# Editing a minibinder against a flavin reductase

The target is RutF from Micromonospora, a protein of the flavin reductase (DIM6/NTAB) family, possibly just one domain of it. Its site combines a helical face, rich in aromatic and aliphatic side chains, with an extended stretch near the N-terminus.

Target sequence: MDEDDLSVPHRPDTGWLCADCARPWPCPIFRGRLRILYHRESDKLVTFMEHFRERAAEELTDLSPAEIEARFLGWISDPPPRRRLRSI

Starting design, a helical minibinder of 92 residues: NPYIYALADLAAILAFMIKKYPKDKKLIKVLVEQSEFAIKKIDFKSASKKDIKYAIKEFKESLKLLKKLGDKENAKKVKKMIKFLEKALKNH

Backbone model:
Amino acid sequence: MDEDDLSVPHRPDTGWLCADCARPWPCPIFRGRLRILYHRESDKLVTFMEHFRERAAEELTDLSPAEIEARFLGWISDPPPRRRLRSI
Amino acid sequence: NPYIYALADLAAILAFMIKKYPKDKKLIKVLVEQSEFAIKKIDFKSASKKDIKYAIKEFKESLKLLKKLGDKENAKKVKKMIKFLEKALKNH
Repeated sequence: MDEDDLSVPHRPDTGWLCADCARPWPCPIFRGRLRILYHRESDKLVTFMEHFRERAAEELTDLSPAEIEARFLGWISDPPPRRRLRSI
Repeated sequence: NPYIYALADLAAILAFMIKKYPKDKKLIKVLVEQSEFAIKKIDFKSASKKDIKYAIKEFKESLKLLKKLGDKENAKKVKKMIKFLEKALKNH
């Protein structure tokens, strides 16, 4: 098996699809990795993702501003996680 | 190790964004800083050699591109990250 096969990190391609999974970038896997990395630092994650939203908005002109915002920022505003000690 | 996966993604994103937006110093700076942030969280004993090698490969591409752009500040930071990761790989 060739070790170069299909081992691409979850970065955007030129069309803003994930280079690995072909889903709209940021893809669900990358979103999950960012949520772990920026645990309890969501304002930092918003600031980081705003840079990509700005560039994507210039290129993805077929998406509305609301669609762009939801794609790049909307996923960050998850409901607060439930407590680990739920006994129910 | 979720932090090593995030770092590998950030390294690839950095290289891609330098190519696509070489004049966006703000985006490049943020990606370098967030890569440094991610490195500090990694337990390298639990991180696979493959993922560490991937991050090094992508940061070396970024270093080449940053030197071409004359971005000495970010090149220095990326070079420091590469050296750190290479040392971690040797100790793995």

All structures and binding changes here come from a computational model that assesses predicted interfaces, and none is measured. Each step edits the template, meaning the best design so far. Edits are always to the binder.

## Step 1: positions 9 and 21

D9->H/Y21->T gives a poorer predicted binder. In helix 1, histidine still reaches target R33 but loses the aspartate's salt bridge, and its backbone hydrogen bond shifts from target H10 to P9. In the following loop, threonine loses the tyrosine's hydrogen bond to target E59. Either loss could be responsible.

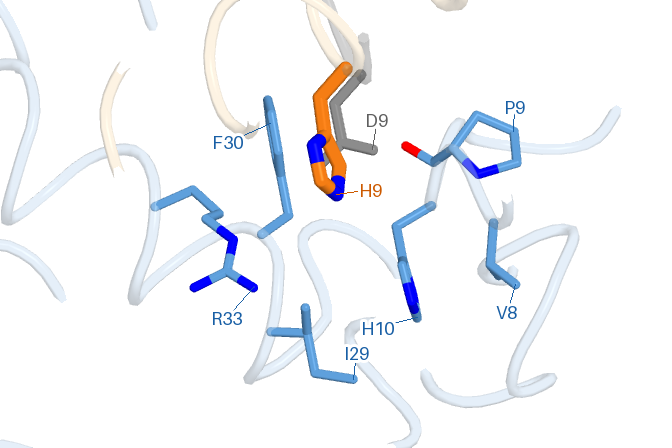
D9->H near target P9, H10, F30 and R33, with the old side chain gray, the new one orange and target residues blue. These views use one predicted model apiece and draw its polar contacts as dashes; the text goes by what most predictions agree on, which may be fewer bonds.

## Step 2: positions 6 and 8

With A6->L/A8->V, predicted binding is about unchanged. Both enlarge helix 1 alanines that only graze the target. Leucine meets target F30, R33 and L37, and valine meets P9. Binder L10 and F37 lose contacts, which may cancel any gain.

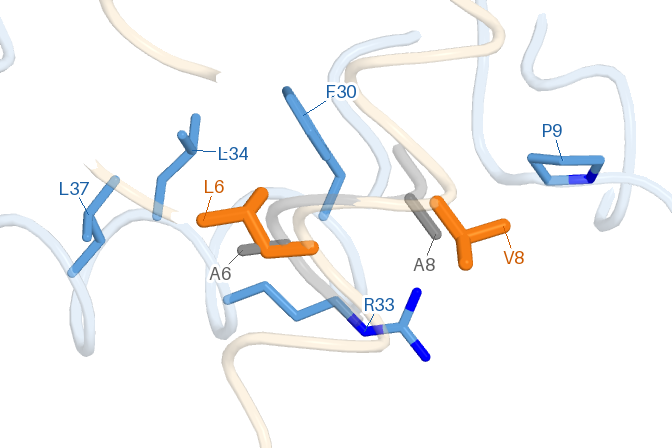
A6->L/A8->V beside target P9, F30, R33 and L37.

## Step 3: positions 20 and 41

K20->R/K41->E performs much like the template in silico. Arginine rests against target T14 without the lysine's backbone hydrogen bond or its salt bridge to E59. In helix 2, glutamate touches target L37 but no longer bonds to its backbone. These polar links appear dispensable.

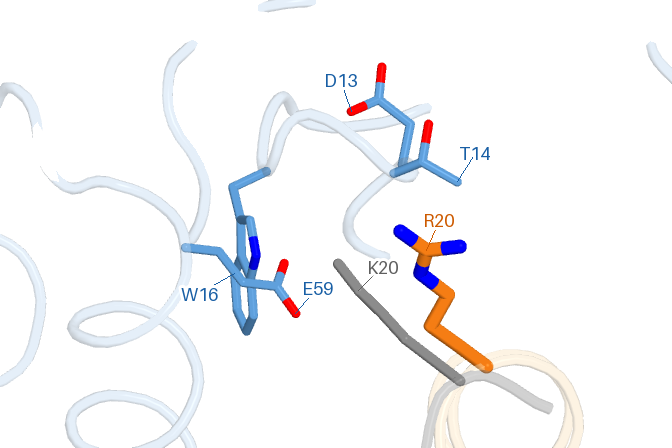
K20->R with target D13, T14, W16 and E59.

## Step 4: positions 2 and 30

P2->I/V30->T leaves the design about as likely to bind, by the model. Isoleucine keeps target I36 and adds R33. Threonine, shaped much like valine, preserves helix 2's contact with target F48 and H51.

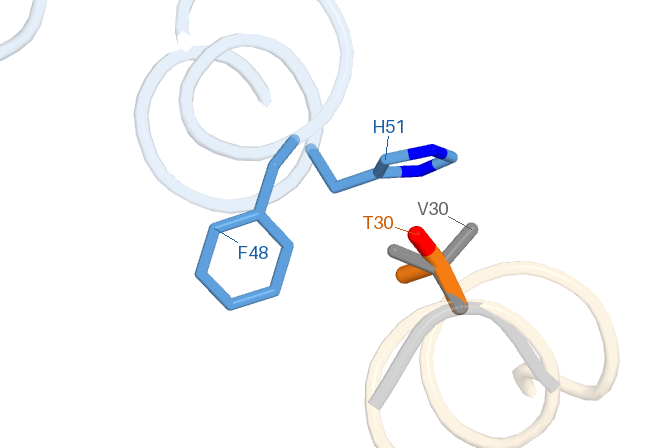
V30->T beside target F48 and H51.

## Step 5: positions 16 and 51

F16->Y/D51->L outperforms the template in silico and replaces it. Tyrosine lies along target R11, P12 and D13 as phenylalanine did, though it loses T14. Neither residue at position 51, in helix 3, touches the target steadily in this model. The contacts do not explain the gain, and neither edit can be credited alone.

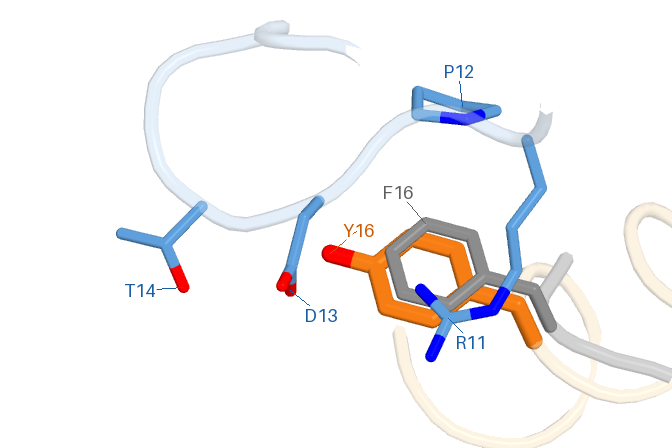
F16->Y along target R11, P12, D13 and T14.

## Step 6: positions 8 and 54

Predicted binding holds about level with A8->G/Y54->F. Glycine merely brushes target P9. In helix 3, phenylalanine keeps the tyrosine's contact with P9 but loses target L6, suggesting that the hydroxyl is not essential.

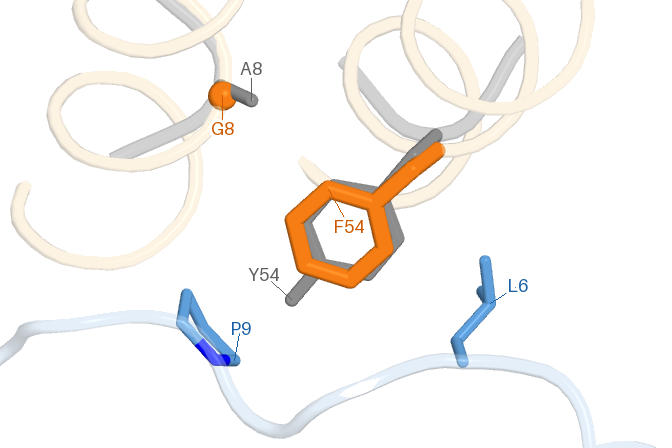
A8->G/Y54->F near target L6 and P9.

## Step 7: positions 38 and 54

A38->F/Y54->W is expected to be a weaker binder. Phenylalanine in helix 2 adds target Y38 to the alanine's contact with L37, while tryptophan keeps P9 and loses L6. Binder Y3, D9 and F37 each give up a contact, so the extra bulk may disturb the fit.

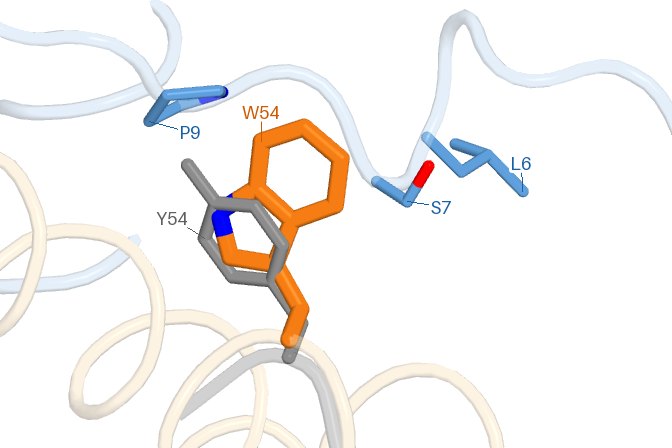
Y54->W near target L6, S7 and P9.

## Step 8: positions 30 and 41

V30->K/K41->N underperforms in silico. Lysine places a long, charged side chain against target F48 and H51, plausibly a poor match. Asparagine loses the hydrogen bond to target L37's backbone and a salt bridge to E41. Since glutamate at 41 was tolerated, position 30 is the likelier cause.

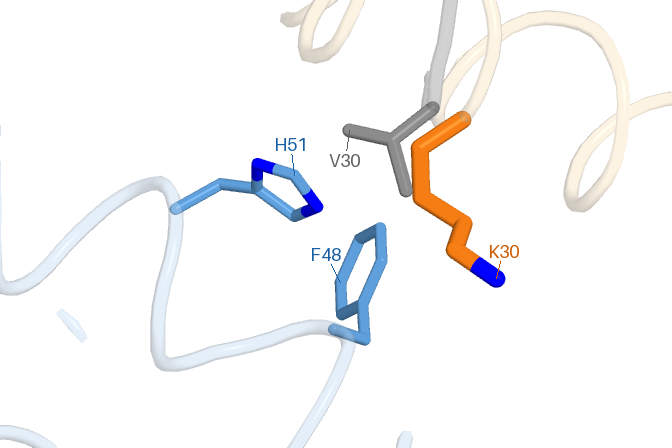
V30->K beside target F48 and H51.

## Step 9: positions 12 and 13

By the model, A12->I/I13->Q is far less likely to bind. In helix 1, the new I12 adds target R11 to its contact with P9. Glutamine bonds to target H10's backbone and stays beside F30, but loses F52. A polar amide probably suits this aromatic patch poorly, though crowding at 12 may contribute.

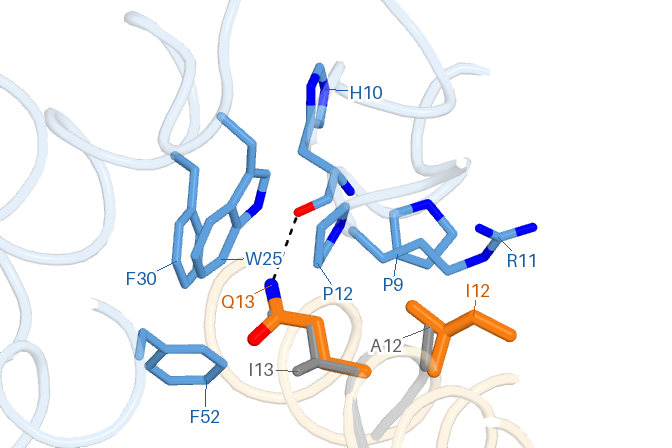
A12->I/I13->Q among target P9, H10, R11, F30 and F52.

## Step 10: positions 9 and 24

A poorer predicted binder results from D9->Y/D24->W. Tyrosine covers target P9, H10, F30 and R33, but loses the hydrogen bond to H10's backbone and the salt bridge to R33. In the loop, tryptophan trades a salt bridge with target R55 for simple contact. Added surface apparently fails to replace these polar pairings.

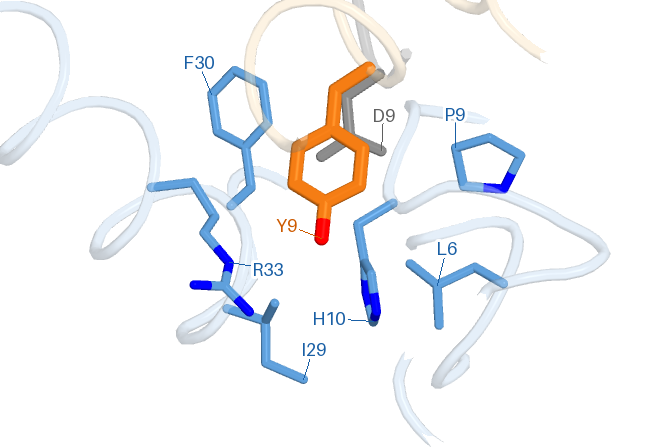
D9->Y among target P9, H10, F30 and R33.

## Step 11: positions 17 and 37

M17->A/F37->K makes little difference to predicted binding. Alanine gives up helix 1's methionine contacts with target P12, W16 and F52. In helix 2, lysine keeps target L37, loses Y38 and forms a salt bridge with E41. That bridge and a restored hydrogen bond from binder K20 to target T14 may compensate.

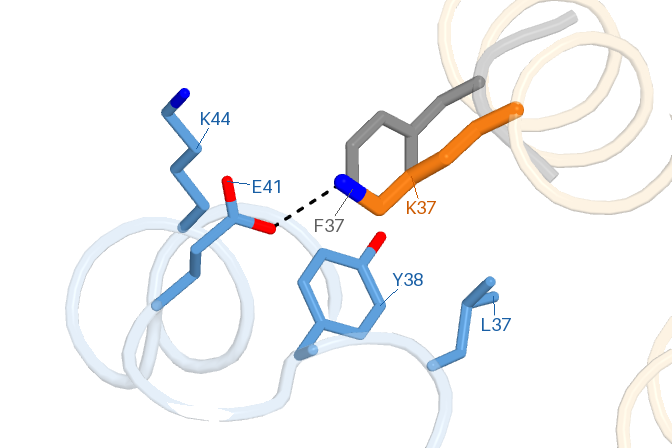
F37->K with target L37, Y38, E41 and K44.

## Step 12: positions 9 and 37

D9->S/F37->V is expected to bind about as well as the template. Serine replaces the salt bridge to target R33 with a hydrogen bond, and also bonds to P9's backbone. Valine has no lasting target contact. A small polar group seems sufficient at 9, and the ring at 37 looks optional.

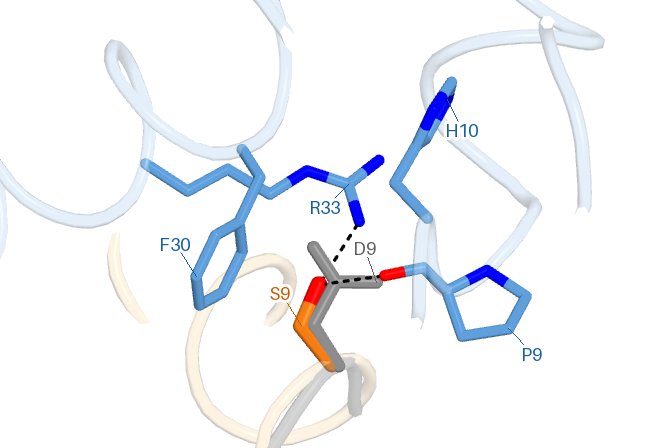
D9->S with target P9, H10, F30 and R33.

## Step 13: positions 9 and 13

The model finds D9->F/I13->L less likely to bind. Phenylalanine extends to target I29 but offers no hydrogen bond or salt bridge. Leucine keeps target F30 and F52, exchanging R11 for P12 and W25. Every ring tried at 9 has accompanied a decline, although always alongside another edit.

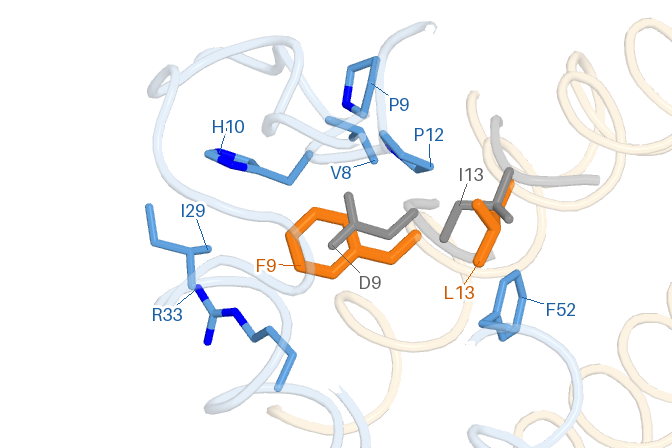
D9->F/I13->L near target P9, H10, P12, I29, R33 and F52.

## Step 14: positions 10 and 30

L10->F/V30->A is a better predicted binder and becomes the template. Leucine in helix 1 reached only target F48, whereas phenylalanine also meets F30, L34 and L37. Alanine withdraws from F48 while keeping target H51. The ring plausibly fills a hydrophobic hollow, perhaps with room made by alanine, but the edits are not tested separately.

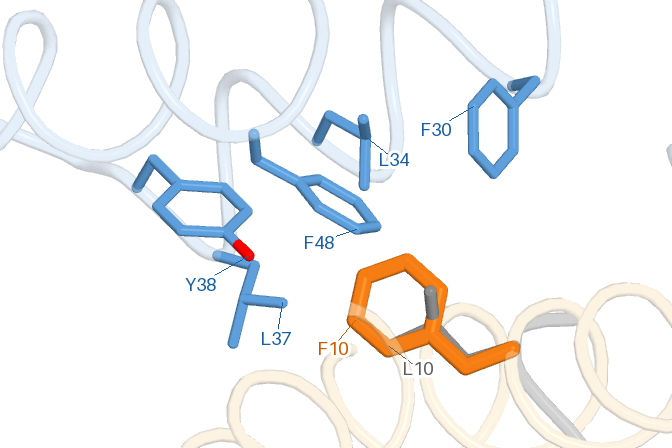
L10->F among target F30, L34, L37 and F48.

## Step 15: positions 6 and 16

In silico, A6->L/Y16->V underperforms. Leucine again reaches target F30, R33 and L37. Valine retains only R11 of the tyrosine's partners, and binder M17 loses target P12 and W16. Losing the ring is the likelier cost, although leucine, tolerated earlier, now sits near the larger binder F10.

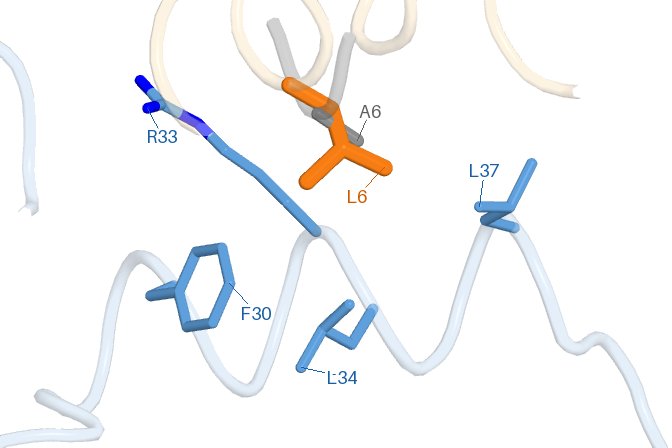
A6->L beside target F30, R33, L34 and L37.

## Step 16: positions 5 and 30

Weaker binding is expected from Y5->E/A30->M. Glutamate in helix 1 keeps the tyrosine's contact with target R33 and adds a salt bridge, while methionine regains target F48. These gains do not explain the decline. As with lysine, a long side chain at 30 may crowd the interface.

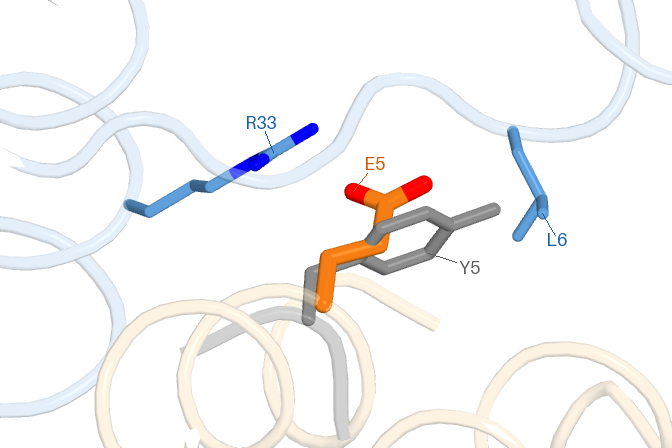
Y5->E near target L6 and R33.

## Step 17: positions 31 and 50

L31->F/K50->R is a far poorer predicted binder. In helix 2, phenylalanine meets the same target F48 and F52 as leucine. In helix 3, lysine hardly reached the target, while arginine touches target D4 and forms a salt bridge with D5. Binder M17 loses target W16, and binder Q34 loses K44. Overpacking at 31 is plausible, but the contacts do not settle it.

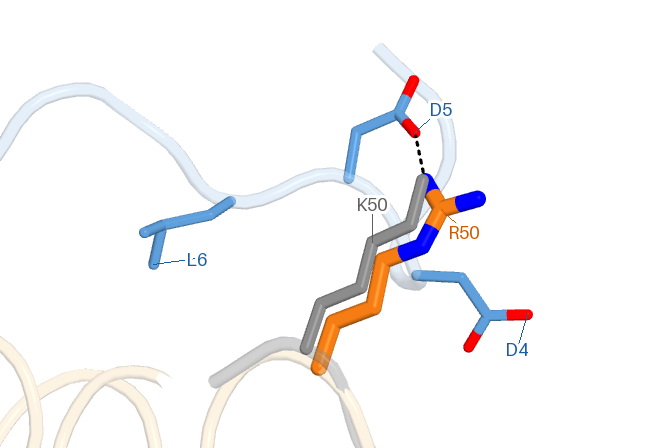
K50->R near target D4, D5 and L6.

## What this target wants

The best design comes from step 14 and carries L10->F/F16->Y/V30->A/D51->L. It is a far better predicted binder than the start, with a confidently modelled interface in which binder L51 now touches target L6 and V8.

Final design: NPYIYALADFAAILAYMIKKYPKDKKLIKALVEQSEFAIKKIDFKSASKKLIKYAIKEFKESLKLLKKLGDKENAKKVKKMIKFLEKALKNH

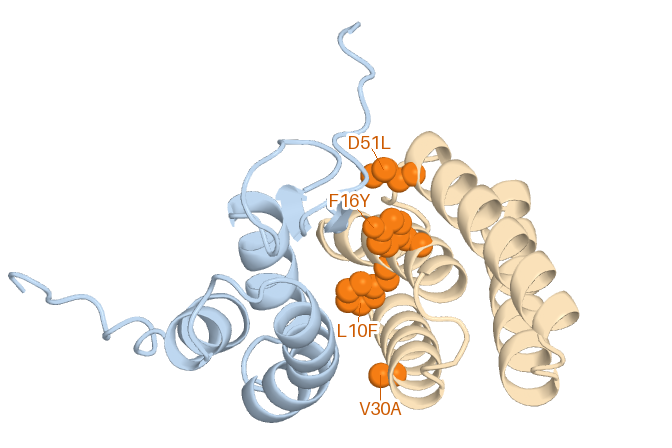
The final complex, with the target pale blue, the binder pale orange and side chains that differ from the start as orange spheres.

The predictions favor a closely fitted hydrophobic center on target F30, L34, L37, F48 and F52, supplied by binder F10, I13 and L31. They also favor a ring at binder 16 along target R11 to D13, a small residue at 30 facing target H51, and aspartate or serine at 9 to pair with target R33. Binder Y21 and D24 make polar links to target E59 and R55 that seem worth keeping. Binder positions 2, 8, 17, 20 and 37 appear more forgiving.

The model disfavors designs with rings at 9, glutamine at 13, long side chains at 30, or added bulk at 31, 38 or 54. Because all edits came in pairs, these position-by-position preferences remain inferences.